**Side chains at the interface between a nanobody and a ribosomal L17-like protein**

The target is a ribosomal protein L17-like protein from the green alga Ostreococcus, and the sequence used here may be only one domain of it. Proteins of the L17 family belong to the large subunit of the ribosome.

Target sequence: MRSSTLRILASQLVTKGKVTTTLAKAMEVRKLADRLISMSKQGSVDARRRIRAYLDTDEAHTKVSVELAGRYMDQQGGYTRVTRSKRRSGDGAQLAVVEFVPSERSKTF

The site combines helical residues, from S40 to V45, R48, H61, and S65 to R71, with loop residues G43, S44, M73, D74 and the stretch from S103 to F109. Its chemistry is mixed. K41, R48, R71 and R105 are basic, E67, D74 and E104 are acidic, and V45, V66, A69, M73 and F109 offer nonpolar surface.

The binder is a nanobody of 113 residues, numbered sequentially along the chain.

Starting binder sequence: DVQLQASGGGSVQAGGSLRLSCVASQNGGSVYWWGWYRQVPGSQRERVALISDASFVWAGSVEGRFTISRDNAKNSIYLQMNNLKPEDSAVYYCRARMMTAYWGQGTQVTVSS

Computed backbone of the complex, before any changes:
């Protein structure tokens, strides 16, 4: 699975809040998105460098580094979910939606 | 370990301003994220503003009235609070996040109409 495809899908997920792709790619994109959020919460110089390496656009980079990091700051994991959807016409590949789970307002700090 | 001391709270009329300060004690690690949180008795703490060691800023729902900032030389963070409203009355806590989180003891802000 090519890394440029995953980076494009991750950027779409981050900026649009959800993305539809094949189930196999959806599982990989979910892992990458969870990792990106975890790195943004770490905030170190190395973590920021790695986030920039994964995300193609300034919009996606800012969304992860600011909005999503802040949204999930006091939550450990569970940022995304994958839901199977229909099969694609033609090749019959199983499709899935990757999306962010809403951050619950009742956070105990 | 890091010890945090918050100060700058007090009583102010609506529309007024306050500047909160939080000073961290010396420690052997780097703080990656700083934050200001607030709590009204009987409610859960609310995230107000965060700032990273690279100066990324996250701001909660305070309509752009509050600005978080850092002074590395003084090992301090600040919360500039403008156009204060009675609903901003709370105990304000600073937080430093490294591998674990450290909290200040809080400073009371009271805004009267």
């Amino acid at each position: 699975m090519r890394s440029s495809t995953l980076r494009i899908l991750a950027s779409q997920l981050v900026t649009k809040g959800k993305v539809t792709t094949t189930l196999a790619k959806a599982m990989e994109v979910r892992k990458l998105a969870d990792r990106l959020i975890s790195m943004s919460k770490q905030g170190s110089v190395d973590a920021r460098r790695r986030i920039r390496a994964y995300l193609d656009t300034d919009e996606a980079h800012t969304k992860v580094s600011v909005e999503l990091a802040g949204r999930y700051m006091d939550q450990q994991g569970g940022y995304t979910r994958v839901t199977r959807s229909k099969r694609r016409s033609g090749d019959g590949a199983q499709l899935a939606v990757v999306e962010f789970v809403p951050s619950e307002r009742s956070k105990t700090f | 370990d890091v010890q945090l001391q918050a100060s700058g709270g007090g009583s102010v009329q609506a529309g007024g301003s306050l500047r909160l300060s939080c000073v961290a004690s010396q420690n052997g690690g780097s703080v990656y994220w700083w934050g200001w949180y607030r709590q009204v008795p009987g409610s859960q703490r609310e995230r107000v503003a965060l700032i990273s060691d690279a100066s990324f800023v996250w701001a909660g729902s305070v309509e752009g009235r509050f600005t978080i900032s850092r002074d590395n030389a003084k090992n301090s963070i600040y919360l500039q609070m403008n156009n204060l409203k009675p609903e901003d009355s709370a105990v304000y806590y600073c937080r430093a996040r490294m591998m674990t989180a450290y909290w200040g003891q809080g400073t009371q802000v009271t805004v009267s109409s």

In the starting complex, the binder's CDR1 places Y32 against the target's Q42 and S44, while W33 packs on K41 and M73 and hydrogen-bonds to the backbone of S40 and K41. In CDR2, L50 lies on G70 and M73, D53 forms a salt bridge with R48, A54 and F56 also contact R48, F56 reaches S65, and W58 covers V66, E67 and G70. In CDR3, R95 pairs with D74. The framework adds Y37 and R47, both bonded to D74, with R47 also reaching the backbone of G70 and R71, and R45 and W103 on F109. Structures and outcomes alike are computed, not measured: each verdict on binding is a prediction that rests on a modelled interface.

The first variant carries R97L in CDR3, and it is expected to reduce affinity relative to the starting design. R97 makes only slight contact with the target's K41 and M73, and with L97 the model no longer settles on a reliable arrangement. Leucine removes the positive charge, which may matter here, although so light a contact explains little. The starting design stays the best so far.

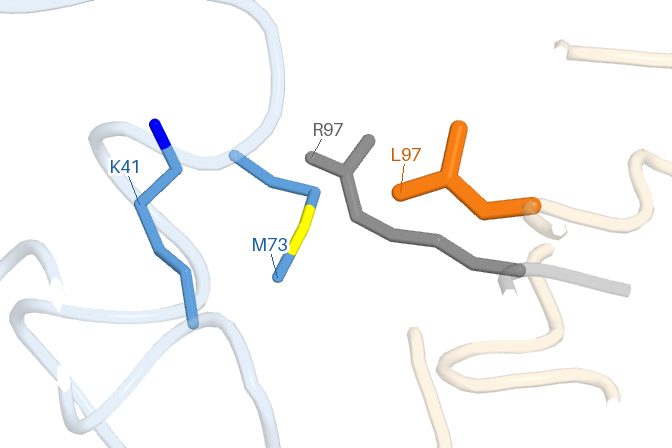
Close-up of R97L, with the old side chain in gray, the new one in orange and the target's K41 and M73 in blue. The close-ups each come from a single predicted structure, whose polar contacts are dashed; the text counts only contacts that most of the models share.

The next variant, W33L, changes the CDR1 tryptophan, and the modelled interface deteriorates sharply. W33 packs on K41 and M73 and hydrogen-bonds to the backbone of S40 and K41; for L33 no trustworthy placement emerges. Leucine is smaller and cannot hydrogen-bond through its side chain, a likely reason for the loss. The starting design is retained.

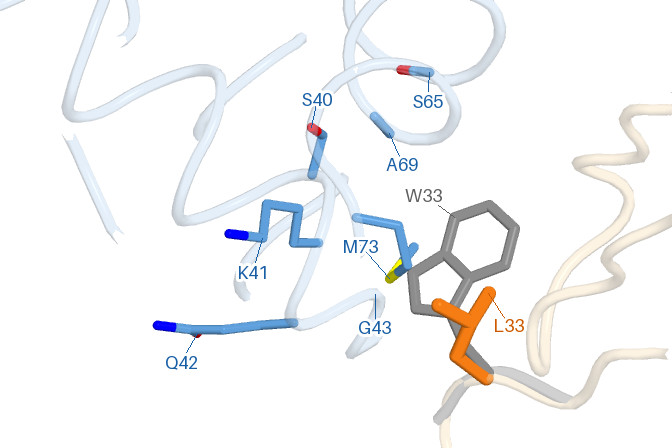
Close-up of W33L, laid onto the earlier design's pose, with target residues S40, K41, Q42, G43, S65, A69 and M73.

Y32S, W33L and A54S come together in the following variant, which is expected to reduce affinity greatly against the same starting design. The original side chains touch Q42 and S44 (Y32), K41 and M73 (W33), and R48 (A54), and the new complex cannot be modelled with confidence. Since W33L alone is also strongly unfavorable, it may account for much of the drop, but the shares of Y32S and A54S remain unknown. Nothing is carried forward.

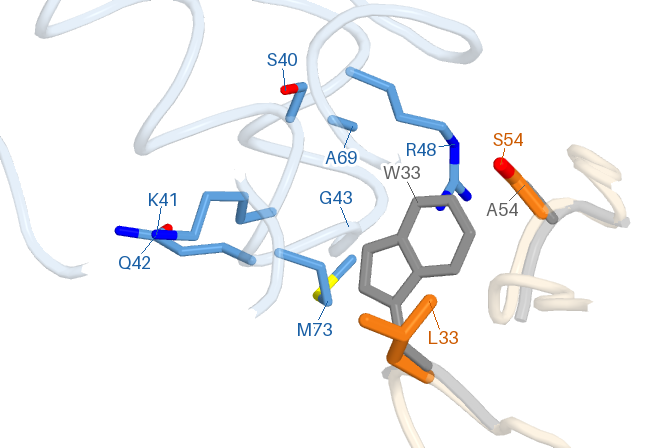
Close-up of W33L and A54S, laid onto the earlier design's pose, with target residues S40, K41, Q42, G43, R48, A69 and M73.

Another triple variant joins Y32D in CDR1 to F56Y and W58Q in CDR2, and its modelled interface deteriorates. The three replaced residues cover Q42 and S44, R48 and S65, and V66, E67 and G70 respectively, while the new ones have no dependable position. Losing the broad aromatic surface of W58 may contribute, but the edits are not separated. The starting design remains the reference.

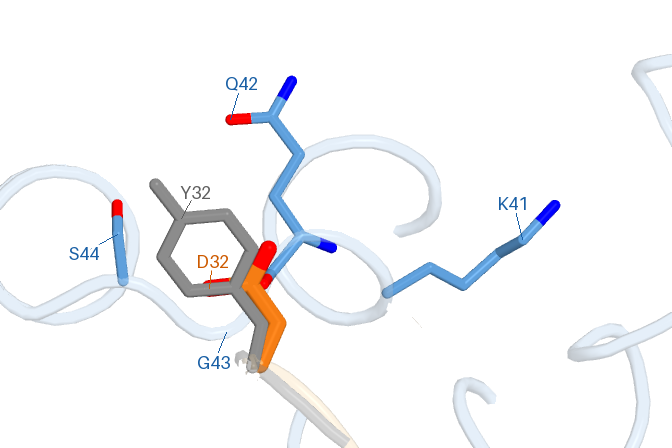
Close-up of Y32D, laid onto the earlier design's pose, with target residues K41, Q42, G43 and S44.

G29S, in CDR1, leaves the predicted affinity essentially unchanged. Neither G29 nor S29 holds a lasting contact with the target, which fits the neutral result. The edit is not kept.

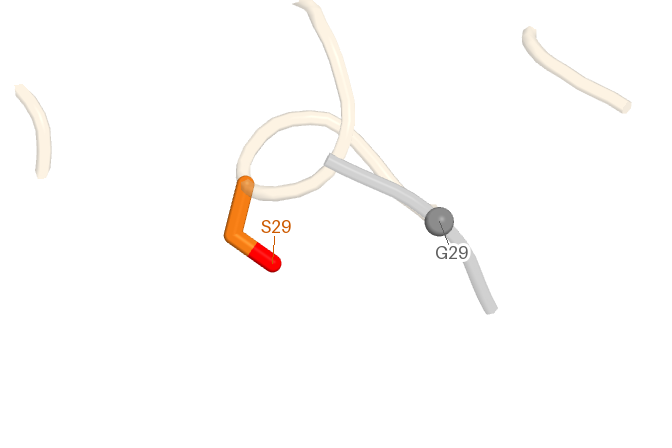
Close-up of G29S, with the old binder laid onto the new pose and no target residue close enough to be drawn.

W33R puts an arginine at the CDR1 tryptophan position and is expected to reduce affinity severely. The original residue's packing on K41 and M73 and its bonds to the backbone of S40 and K41 have no reliable replacement. Arginine can hydrogen-bond, but it brings a positive charge to the neighborhood of the target's K41, which probably counts against it. The starting design stands.

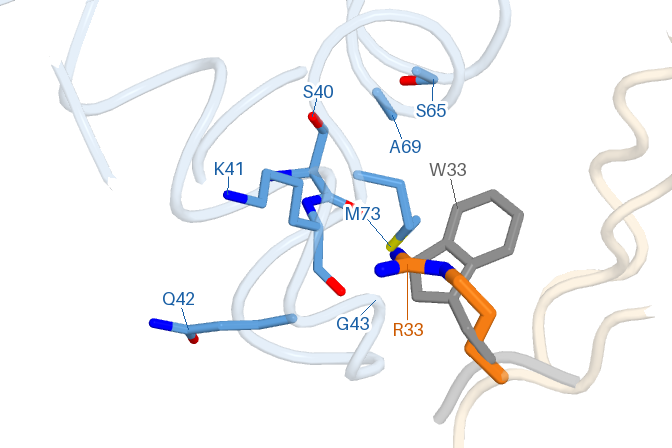
Close-up of W33R, laid onto the earlier design's pose, with target residues S40, K41, Q42, G43, S65, A69 and M73.

The variant S55N, F56H and M99G edits CDR2 twice and CDR3 once, and its modelled interface improves on the starting design. H56 moves from F56's partners, R48 and S65, to V66. Positions 55 and 99 lack steady target contacts before and after, while the unchanged R97 now packs on M73. These contacts do not show which edit helps. All three are carried forward in the new best design.

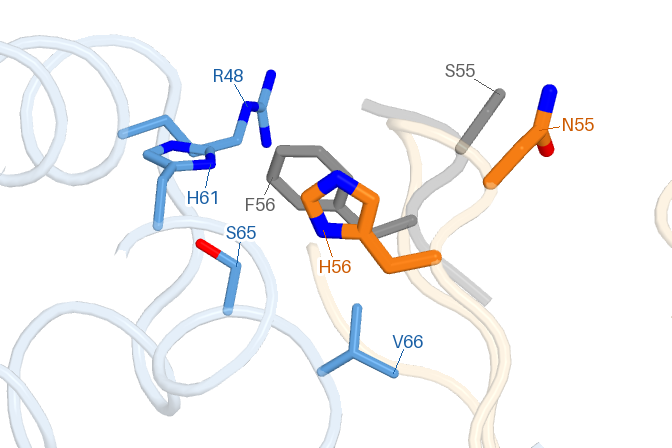
Close-up of F56H and S55N, with target residues R48, H61, S65 and V66.

On that background, H56Y changes the same CDR2 position once more and is expected to enhance affinity. H56 touches only V66, whereas Y56 keeps that contact and adds R48 and S65. The larger aromatic ring of tyrosine plausibly covers more of this mixed surface. Y56 joins N55 and G99 in the best design so far.

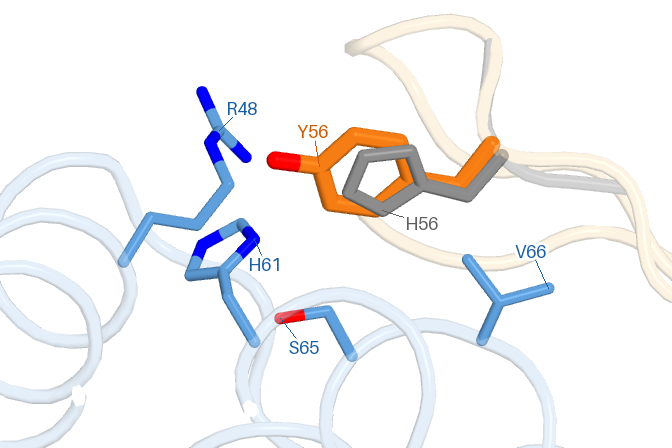
Close-up of H56Y, with target residues R48, H61, S65 and V66.

The next variant combines Y32K in CDR1, D53E in CDR2 and R95D in CDR3, and the modelled interface improves over the design with Y56. K32 packs on Q42 and G43 where Y32 lay on G43 and S44, and E53 preserves the salt bridge with R48. D95 gives up R95's salt bridge with D74, yet the unchanged R97 now pairs with D74, hydrogen-bonds to the backbone of M73 and no longer sits near the like charge of K41. Removing the positive charge at 95 may leave D74 freer to engage R97, though the three edits cannot be credited separately. All are retained.

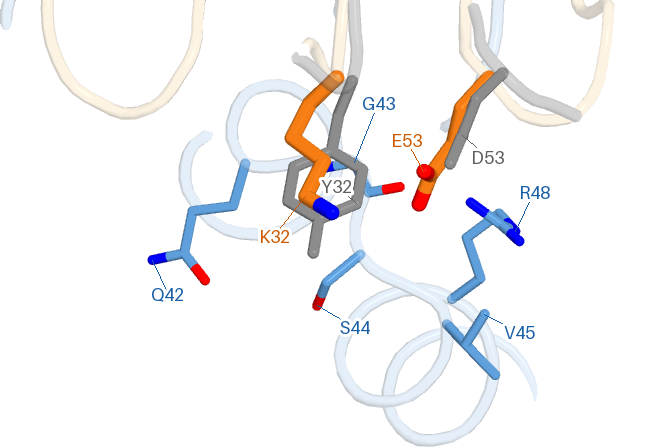
Close-up of Y32K and D53E, with target residues Q42, G43, S44, V45 and R48.

W33F, Y56N and R97K are then made together on this best design so far, and a large loss of affinity is predicted. W33 now also packs on A69, Y56 covers R48, S65 and V66, and R97 holds M73 and D74; none of the replacements has a confident position. Phenylalanine lacks tryptophan's hydrogen-bonding ability, one possible cause among the three edits. The best design is unchanged.

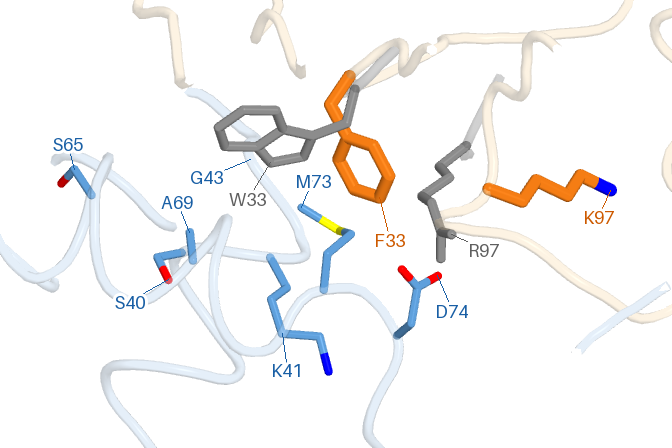
Close-up of W33F and R97K, laid onto the earlier design's pose, with target residues S40, K41, G43, S65, A69, M73 and D74.

R97N isolates the CDR3 arginine, and the modelled interface deteriorates markedly. R97 packs on M73, bonds to its backbone and forms a salt bridge with D74, while N97 cannot be placed reliably. Asparagine is neutral and shorter, so it cannot supply the charge pairing with D74. R97 stays.

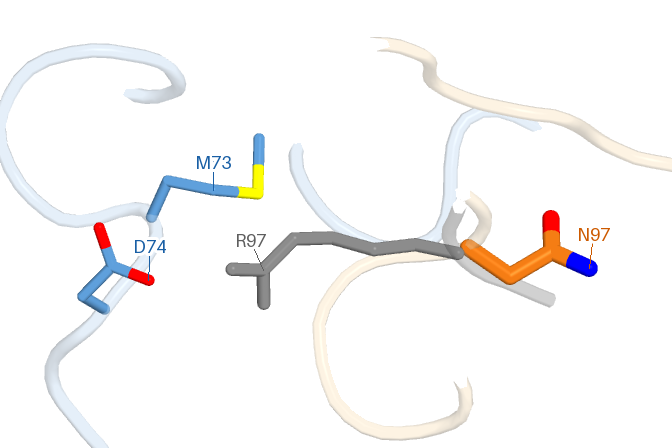
Close-up of R97N, laid onto the earlier design's pose, with target residues M73 and D74.

With W58E, a single CDR2 edit, affinity is expected to fall steeply. W58 packs on V66, E67 and G70; E58 sits instead on G70 and R71, and the whole pose shifts. W33 gains V66 and G70 but loses its bonds to the backbone of S40 and K41, while K32 leaves Q42 and comes near the like-charged R48. An acidic side chain in place of a large aromatic one, close to the target's E67, is a plausible source of the trouble. The edit is dropped.

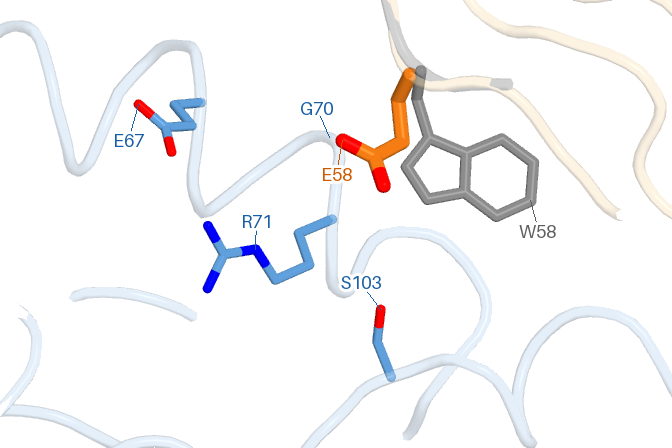
Close-up of W58E, with the old binder laid onto the new pose and target residues E67, G70, R71 and S103.

E53S, Y56I and W58P alter three CDR2 positions at once, and the modelled interface deteriorates greatly. S53 exchanges the salt bridge with R48 for a hydrogen bond to the backbone of G43, and I56 and P58 keep only faint contact with V66. S52 and A54 gain contacts with G43, but K32 loses Q42, and W33 loses A69 and its bond to the backbone of S40. The missing charge pair and aromatic cover may both matter, without a way to apportion them. The best design so far is kept.

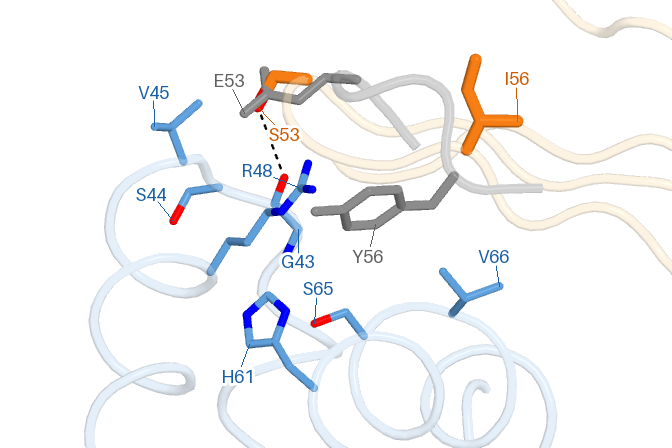
Close-up of E53S and Y56I, with target residues G43, S44, V45, R48, H61, S65 and V66.

The variant W33L, V57T and W58E is expected to reduce affinity strongly. V57 has only a faint contact with V66, whereas W33 and W58 are central to the packing on K41, A69 and M73 and on V66, E67 and G70. No dependable pose results. W33L and W58E are each strongly unfavorable alone, so they probably dominate; V57T cannot be judged. None of the edits is carried forward.

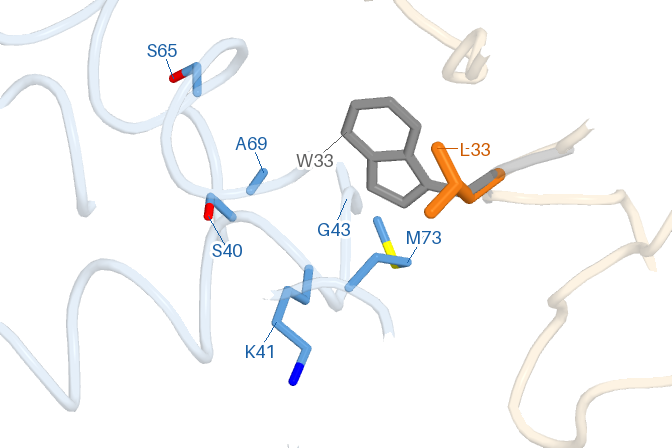
Close-up of W33L, laid onto the earlier design's pose, with target residues S40, K41, G43, S65, A69 and M73.

E53G, A54V and R97W together bring a severe predicted loss of affinity. E53 and A54 both engage R48, and R97 engages M73 and D74, but the modelled positions of their replacements are unreliable. Glycine and tryptophan remove the charges that pair with R48 and D74, a likely contributor, while the effect of A54V stays hidden. The best design does not change.

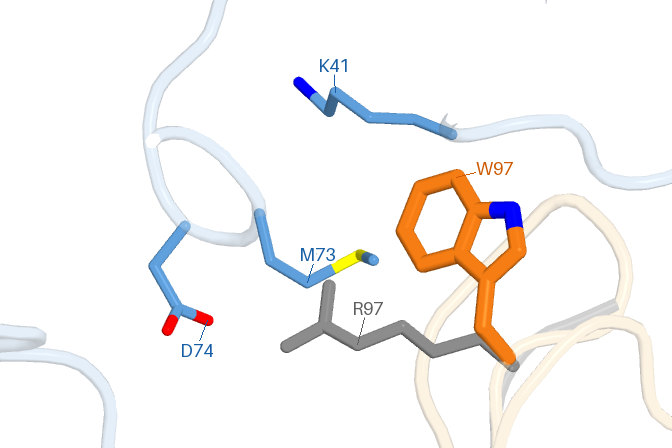
Close-up of R97W, laid onto the earlier design's pose, with target residues K41, M73 and D74.

K32D, E53D and Y56A form the next variant, whose modelled interface deteriorates heavily. D32 keeps Q42 but loses G43. D53 has a backbone-to-backbone hydrogen bond with G43 in place of the salt bridge with R48, and A56 only grazes R48 and V66. S52 and A54 gain contacts with G43, while W33 loses A69 and Y37 loses its packing on D74. Alanine's small size probably explains the thin contact at 56, but not necessarily the whole decline. The three edits are left out.

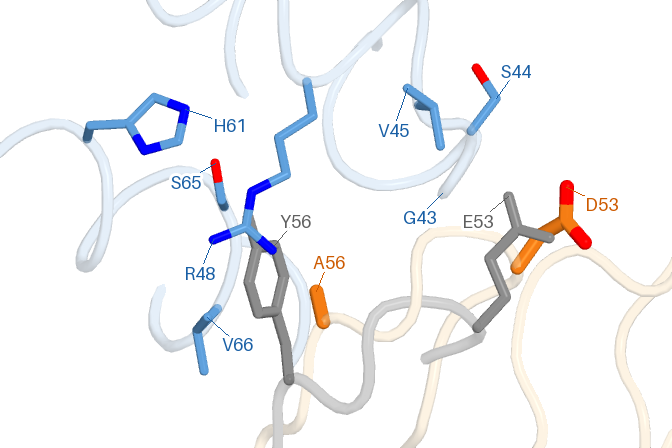
Close-up of Y56A and E53D, with target residues G43, S44, V45, R48, H61, S65 and V66.

L50N, alone in CDR2, is expected to reduce affinity by a wide margin. L50 packs on G70 and M73, whereas N50 hardly meets G70; K32 also loses Q42, and W58 loses V66. A polar side chain is probably a poor match for the nonpolar contact with M73. L50 is retained.

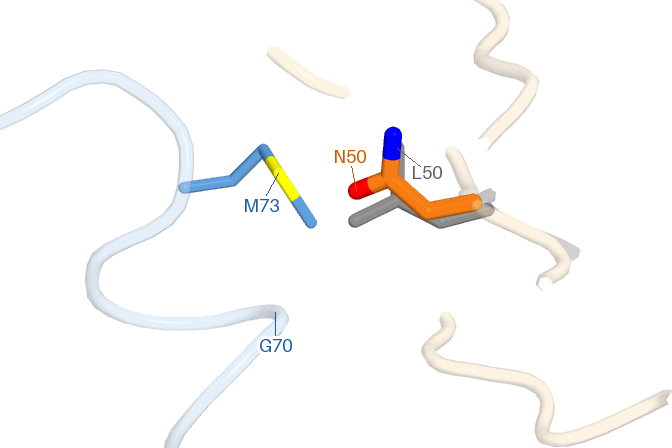
Close-up of L50N, with target residues G70 and M73.

Y56F, W58Q and R97N are combined next, and a large drop in affinity is predicted. The contacts of Y56 with R48, S65 and V66, of W58 with V66, E67 and G70, and of R97 with M73 and D74 all lack a confident counterpart. R97N is strongly unfavorable by itself and may drive the result, so Y56F in particular cannot be judged. The best design stands.

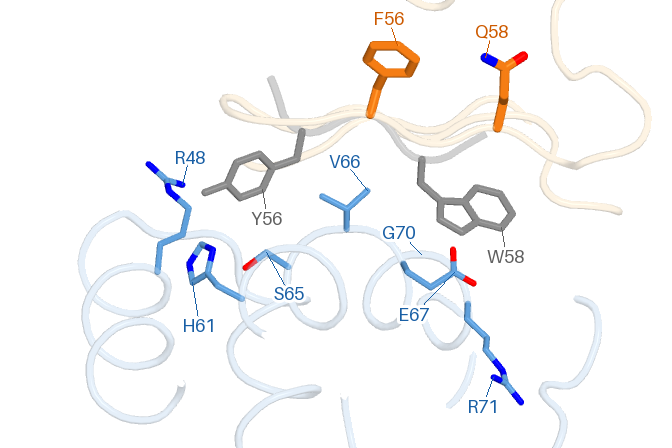
Close-up of W58Q and Y56F, laid onto the earlier design's pose, with target residues R48, H61, S65, V66, E67, G70 and R71.

W58Y exchanges one CDR2 aromatic for another, and the modelled interface deteriorates, though less drastically than with W58E. Y58 has no steady contact with V66, E67 or G70. S52 and E53 gain contacts with G43, but W33 loses its bond to the backbone of S40 and Y37 loses D74. Tyrosine's smaller ring may not fill the space that tryptophan covers. The edit is not kept.

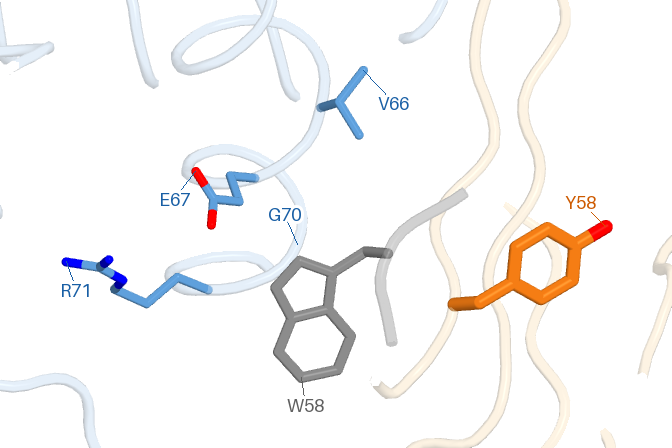
Close-up of W58Y, with target residues V66, E67, G70 and R71.

The overall best is therefore the design completed by Y32K, D53E and R95D, which also carries S55N, M99G and, at position 56, tyrosine in place of the original phenylalanine. It is predicted to bind far better than the starting design, with moderate confidence in its modelled interface.

Final binder sequence: DVQLQASGGGSVQAGGSLRLSCVASQNGGSVKWWGWYRQVPGSQRERVALISEANYVWAGSVEGRFTISRDNAKNSIYLQMNNLKPEDSAVYYCDARMGTAYWGQGTQVTVSS

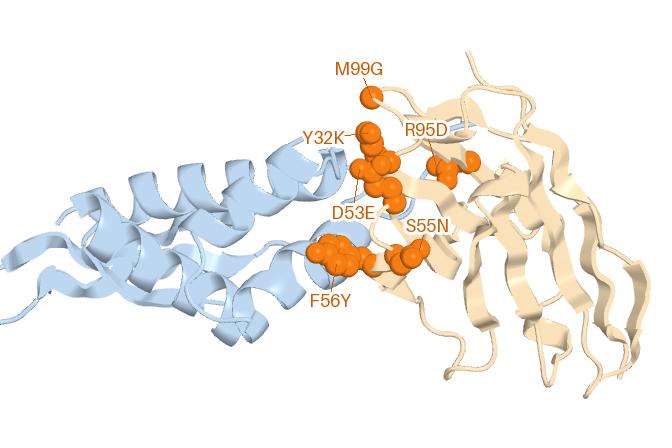
The whole final complex, with the target in pale blue, the binder in pale orange and the side chains that differ from the start as orange spheres.

For this target, the predictions favor a tryptophan at 33, where size and hydrogen bonding serve the surface around S40, K41, A69 and M73; leucine and arginine each fail there alone. They favor tryptophan at 58 over V66, E67 and G70, since neither glutamate nor tyrosine replaces it, and a nonpolar leucine at 50 against G70 and M73. Arginine suits 97, next to M73 and D74; neutral leucine and asparagine both fare worse, and lysine is seen only alongside other edits. At 56, tyrosine is better than histidine, but its advantage over phenylalanine is not isolated. An acidic residue at 53 can pair with R48, and glutamate appears in the best design, though its own share is untested, as are those of K32 and D95. In the framework, Y37 and R47 engage D74, E46 pairs with R105, and Y93 and W103 cover F109; none of these was varied, so their importance is only suggested by their contacts. What the predictions advise against is shrinking the aromatic residues at 33 and 58, placing a positive charge at 33 or a negative one at 58, putting a polar residue at 50, and removing the charge at 97.